# Nanobody substitutions against a YtkA-like domain

The target is a YtkA-like domain-containing protein from Pseudobdellovibrionaceae: MKNLIFALVFCFSISSLAHEGHHDAPGMVQAPKGGVIKSLEESHIEVVAKGNEVKVYLYSKDLKPADASRFKIKLSAELPRAKKKEALEFKANGNVLESSFDAKGAHRYTLIVNISDSVSGHDDVLKFTVEPRK

The starting nanobody, numbered sequentially along its chain: QVQLQESGGGLVQPGGSLRLSCTASESISKLDFMGWYRQISGKERELVARITIADGSTDYSDSVKGRFTITRDNTKNTVYLQMNSLKRGDTAVYYCNALLQGRLVLEAIWGQGTQVTVSS

Folding the sequences together gives this model.
Amino acid sequence: MKNLIFALVFCFSISSLAHEGHHDAPGMVQAPKGGVIKSLEESHIEVVAKGNEVKVYLYSKDLKPADASRFKIKLSAELPRAKKKEALEFKANGNVLESSFDAKGAHRYTLIVNISDSVSGHDDVLKFTVEPRK
Amino acid sequence: QVQLQESGGGLVQPGGSLRLSCTASESISKLDFMGWYRQISGKERELVARITIADGSTDYSDSVKGRFTITRDNTKNTVYLQMNSLKRGDTAVYYCNALLQGRLVLEAIWGQGTQVTVSS
Repeated sequence: MKNLIFALVFCFSISSLAHEGHHDAPGMVQAPKGGVIKSLEESHIEVVAKGNEVKVYLYSKDLKPADASRFKIKLSAELPRAKKKEALEFKANGNVLESSFDAKGAHRYTLIVNISDSVSGHDDVLKFTVEPRK
Repeated sequence: QVQLQESGGGLVQPGGSLRLSCTASESISKLDFMGWYRQISGKERELVARITIADGSTDYSDSVKGRFTITRDNTKNTVYLQMNSLKRGDTAVYYCNALLQGRLVLEAIWGQGTQVTVSS
């Protein structure tokens, strides 16, 4: 009755290494630019913010750059106590959307990405917490 | 509303050439990009070639570099895709595309598509 220990545990540990990385789990995808990445049905969206700069990177399912013309996109930002969100102007440059937002000293805000993907046929709303002073 | 009219598709033998044209209903000087995408049967629509209207710079997919050339004629509001050394794998519906970057919305404009068939 003492088979609780150790050779089997190491065998399971080795097998567990082979099973790490559930590909379907949200947030398991490594962000190529070191930002915050969120996955959709057929794409990934990564936000990189530095000071007032906001960059939104568009990827296909395999994490290769996705052409911006695949999508219809609006960006907006919302301060923590604001009664309404502010629409953001942006420019596309390849797979990158370039924008800016002055958080006016707030420690964080929500970036809202409204996105339609012609490949999946889905419309999505993604929300990213941005900390402009980090 | 900017509308796009494509022409020049057809049937061609491997190694042959075709020239696609895409004419915009308004001045293309107001667009950010115009380009060509293709949809190979059973695959996603993919970029073929794109031209930045302001400065004429071009971008090509790796599969067409050295064989295809995108050009523009601002006076005719037209872009062209010269397709040389065509291969069976180039068989697709080719779509003209324009990108009008509004201040607050990204949205592409698409033509109806033109069939290119490479077959002997």

The site spans the target's D67 to K74, a short helix leading into a strand, and its A87 to A92. The binder's CDR3 lies along both stretches, with backbone hydrogen bonds to target I73 and F90, while binder Y37 and R50 reach target D67.

All structures and binding effects here are computed, and none is measured. Each design is compared with its parent, the best design up to that point.

## Q101L/L104Y/V105E

The main point about Q101L/L104Y/V105E is that it greatly weakens the predicted interaction. In the parent, binder Q101 hydrogen-bonds to the backbone of target F90 and A92, binder L104 rests on target A87 to E89, and binder V105 lies against target K72 and K74. The variant has no reliable pose, and no single substitution can be blamed.

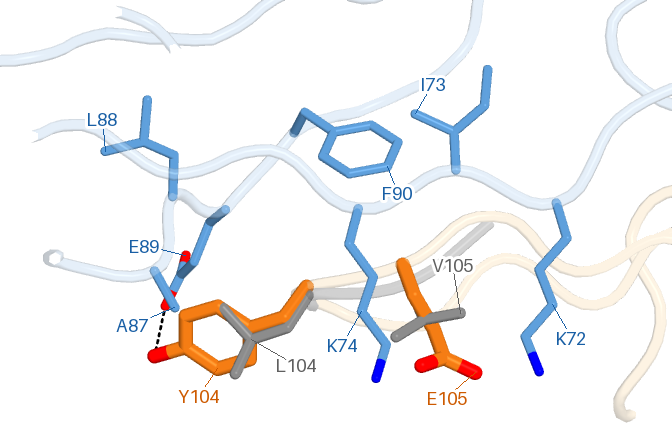
L104Y and V105E near target K72 to K74 and A87 to F90, with old side chains gray, new ones orange and target residues blue. Only one of the repeated predictions is pictured each time, with dashes for its possible hydrogen bonds; the description keeps to bonds found in a majority of the models.

## R103N

Carrying R103N, the binder is predicted to bind about like the parent. Asparagine gives up the salt bridge to target E89 but still touches that residue and keeps the backbone hydrogen bond to F90. The charge pair appears dispensable.

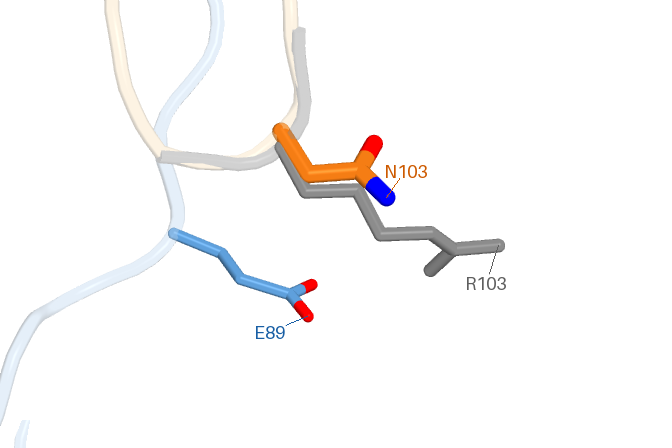
R103N beside target E89.

## L104M

The L104M variant's computed affinity seems about the same as the parent's. Methionine covers target A87, L88 and E89 as leucine does, consistent with their similar size and nonpolar character.

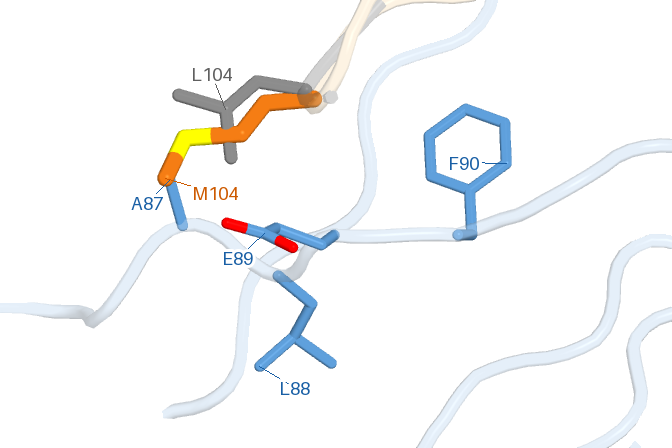
L104M beside target A87 to F90.

## Q101M

Q101M weakens the predicted interaction. Glutamine lies against target K91 and hydrogen-bonds to the backbone of F90 and A92, whereas the methionine variant cannot be placed with confidence. Methionine has similar reach but no amide, so those hydrogen bonds probably help anchor CDR3.

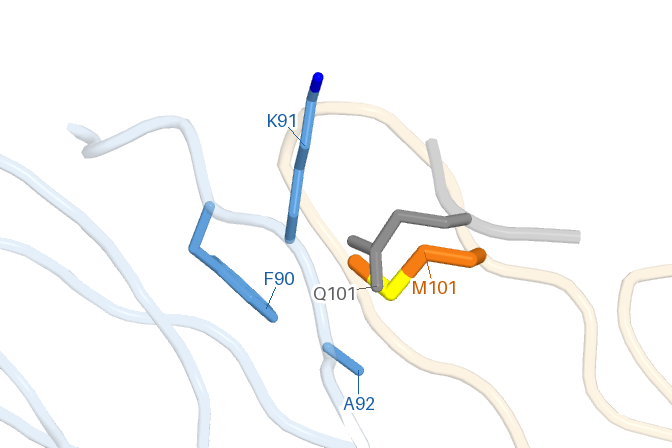
Q101M beside target F90, K91 and A92.

## V105D

With V105D, the binder is predicted to bind better and becomes the parent. Valine touches target K72 and K74, and aspartate only K74. Elsewhere, binder L47 gains contact with target D67, and binder W110 hydrogen-bonds to target S118. A polar residue may suit these lysine surroundings better than valine, although no salt bridge appears.

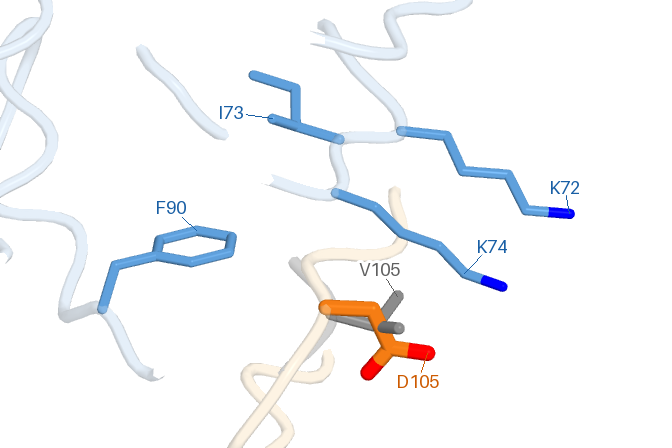
V105D beside target K72, I73, K74 and F90.

## G102S

The G102S variant's modelled affinity is lower than the parent's. Both residues only graze target F90, and binder D105 even gains a salt bridge to target K74, so contacts do not explain the loss. The loop may need glycine's backbone freedom.

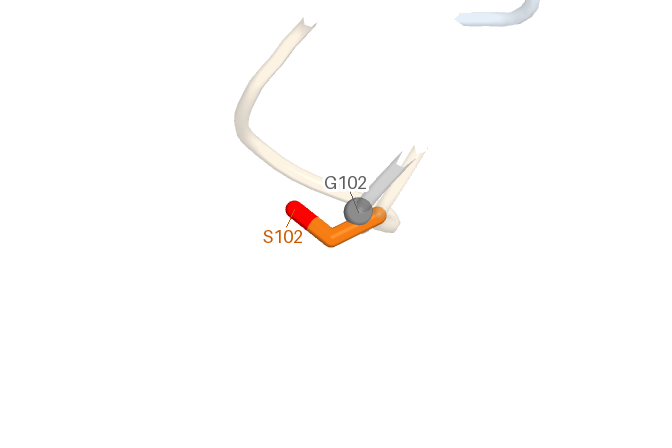
G102S, with no target residue close enough to draw.

## L99Y/D105S/L106F

L99Y/D105S/L106F sharply weakens the predicted interaction. In the parent, binder L99 touches target S69, and binder D105 touches target K74. Binder L106 nestles among target A68, I73, F90 and A92. No dependable pose emerges for the variant. Two new aromatic rings could crowd the interface, but their effects are not separated from each other or from the serine's.

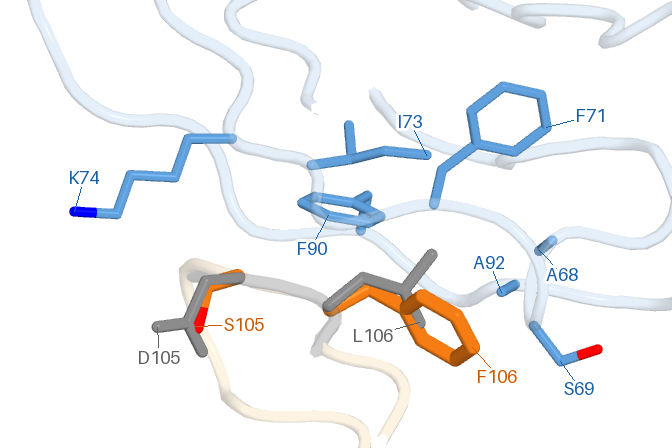
L106F and D105S near target A68, S69, F71, I73, K74, F90 and A92.

## L104Y

Carrying L104Y alone, the binder is expected to bind better, and this design becomes the parent. Tyrosine meets the same target residues as leucine: A87, L88 and E89. Its broad ring may cover them more fully than leucine or methionine can. The first design included this substitution too, which shows how a combination can hide a useful change.

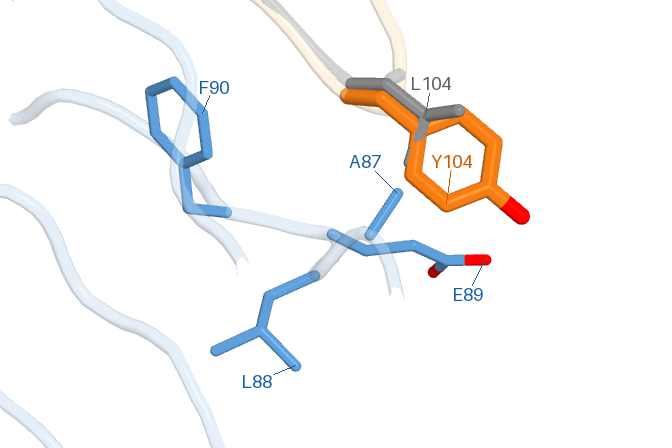
L104Y beside target A87 to F90.

## Y104N

Predicted affinity falls with Y104N. Asparagine reaches only target A87, abandoning L88 and E89. Binder Y37 also loses its contacts with target R70, and binder L106 trades target A68 for K72. Position 104 seems to need enough bulk to span the patch.

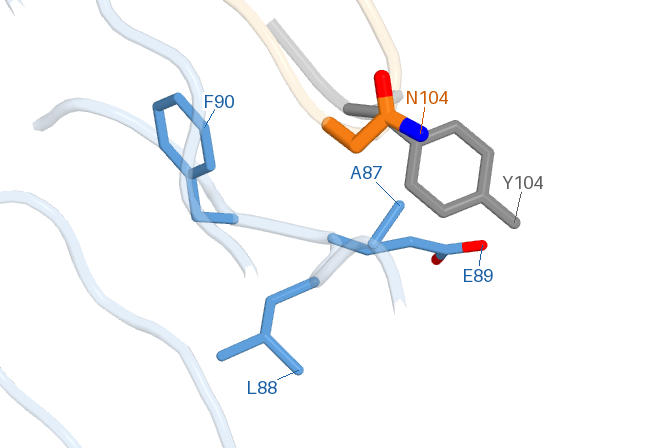
Y104N beside target A87 to F90.

## R50K

R50K, in CDR2, strengthens the predicted interaction and is carried forward. Arginine and lysine both form a salt bridge with target D67, so the contacts leave the gain unexplained. Lysine's smaller charged end may simply fit more easily.

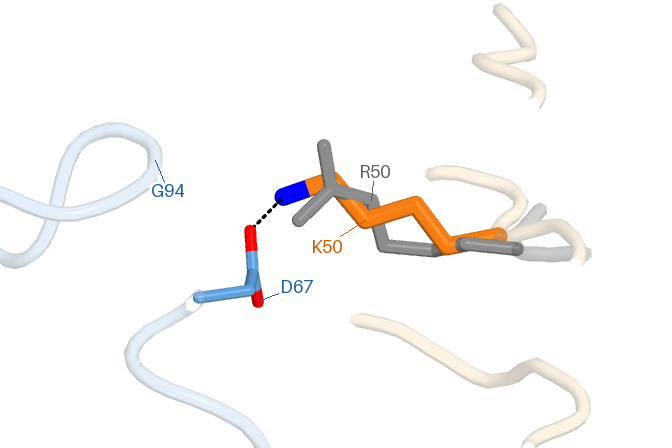
R50K with target D67 and G94.

## N97H

With N97H, the binder is predicted to bind far worse. At the base of CDR3, asparagine hydrogen-bonds to both the backbone and the side chain of target S69, while histidine keeps only the backbone bond. Binder L47 and K50 lose target D67, and binder L99 loses target A68, although binder L106 gains target A92. The larger ring probably displaces the binder from this part of the site.

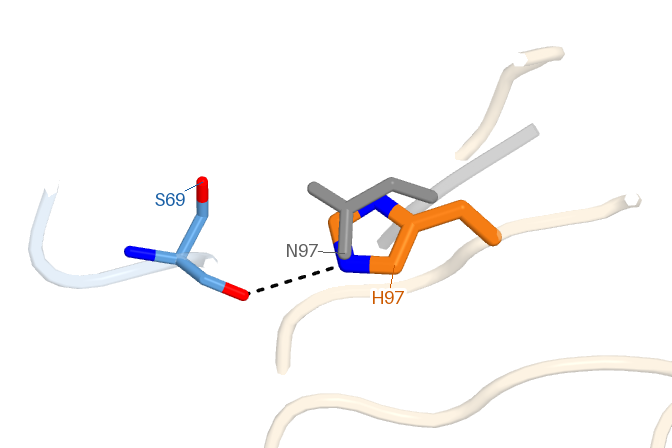
N97H beside target S69.

## D105S

The D105S variant's computed affinity is about the same as the parent's, and aspartate stays. Serine touches target K74 just as aspartate does. The earlier gain over valine therefore probably reflects a small polar side chain more than a negative charge.

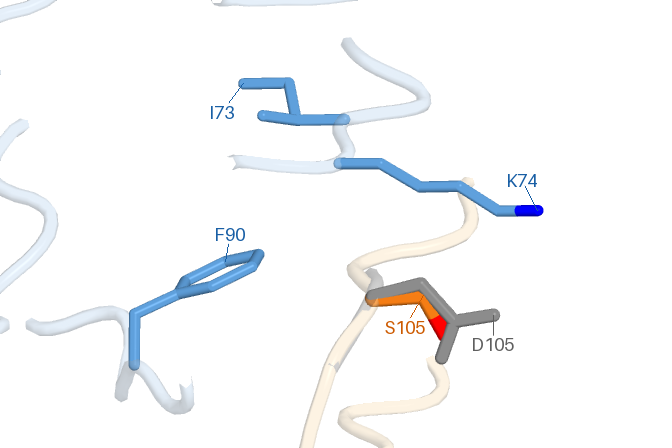
D105S beside target I73, K74 and F90.

## I28N/F33S/L106A

I28N/F33S/L106A strengthens the predicted interaction, giving a new parent. In CDR1, position 28 makes no lasting target contact before or after, while position 33 goes from none to brushing target S69. Alanine at 106 gives up leucine's packing against target A68 and I73, but keeps the backbone bond to I73 and contact with F90. Leucine's bulk is apparently not required here, though no one substitution can take the credit.

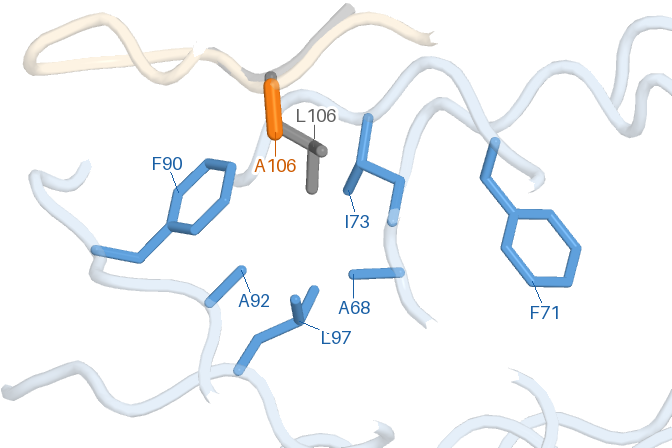
L106A among target A68, F71, I73, F90, A92 and L97.

## S33H/N97S/R103E

Carrying S33H/N97S/R103E, the binder is predicted to bind far worse. Histidine at 33 settles against target S69, while serine at 97 loses both of asparagine's hydrogen bonds to it. Glutamate at 103 keeps the backbone bond to target F90 but puts a like charge beside E89, replacing the salt bridge.

Binder Y104 gains a hydrogen bond to target E89, but binder Y37 loses its packing on target R70, and binder W110 its bond to target S118. The lost S69 bonds and the repulsion are both plausible causes, and neither is isolated.

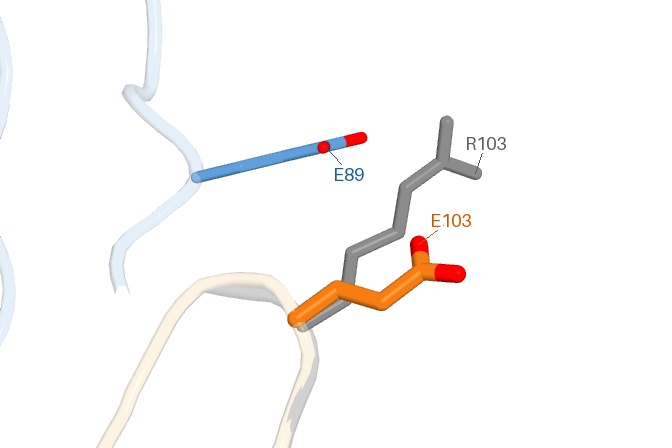
R103E beside target E89.

## D105S

On the current parent, D105S again leaves modelled affinity about the same and is not kept. Either side chain lies against target K74, reinforcing the view that charge matters little here.

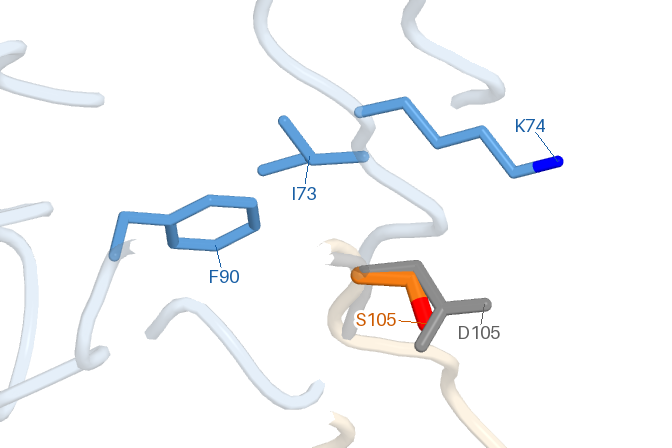
D105S beside target I73, K74 and F90.

## E107Y

E107Y leaves the predicted interaction essentially unchanged and is not adopted. Glutamate pairs its charge with target K72 in the starting design, but in this parent it merely rests against the lysine. Tyrosine does the same, suggesting that the position tolerates quite different side chains.

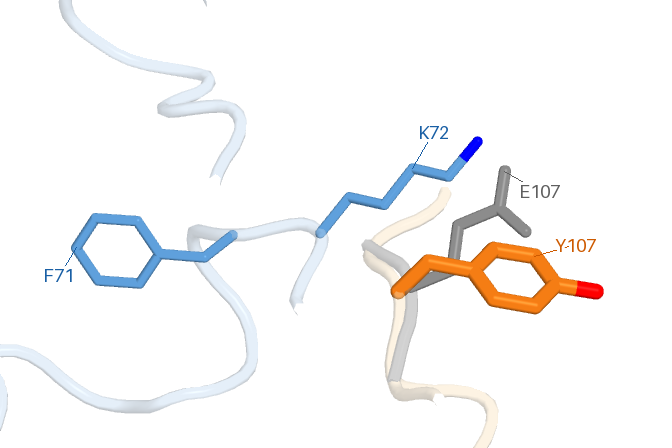
E107Y beside target F71 and K72.

## I28N/F33S/R50K/L104Y/V105D/L106A

The best design carries these substitutions: QVQLQESGGGLVQPGGSLRLSCTASESNSKLDSMGWYRQISGKERELVAKITIADGSTDYSDSVKGRFTITRDNTKNTVYLQMNSLKRGDTAVYYCNALLQGRYDAEAIWGQGTQVTVSS

It is predicted to bind far better than the starting nanobody, with a confidently modelled interface.

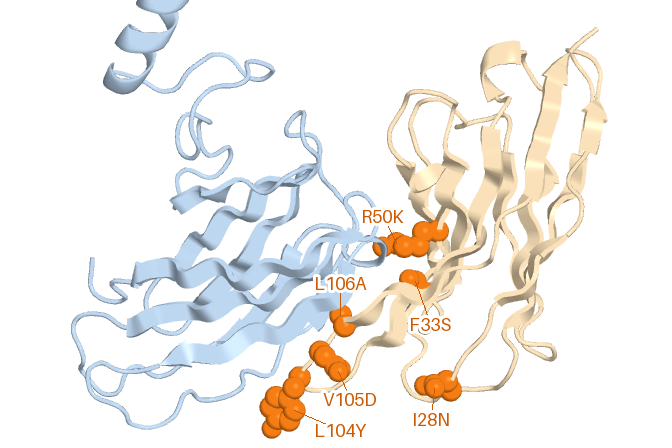
The whole final complex, with the target pale blue, the binder pale orange and side chains that differ from the start as orange spheres.

## What this target asks of a binder

The predictions favor a CDR3 held by backbone hydrogen bonds, from binder 103, 106 and 108 to target F90, I73 and F71 respectively. Two binder amides appear to anchor it: N97 at target S69, and Q101 at the backbone of target F90 and A92. In the framework, binder Y37, L47 and W110 add contacts with target S69 and R70, D67, and S118 respectively.

Among the side chains tried, the models prefer lysine at binder 50 opposite target D67, glycine at 102, tyrosine at 104 over target A87 to E89, and a small polar residue at 105 beside target K74. Alanine suffices at 106, at least alongside N28 and S33. Binder 103 accepts asparagine, and 107 accepts tyrosine.

The predictions argue against replacing either anchoring amide, adding a side chain at 102 or shrinking 104. Aromatics at 99 and 106 and an acid at 103 also warrant caution, although they fare poorly only in combinations and are untested alone.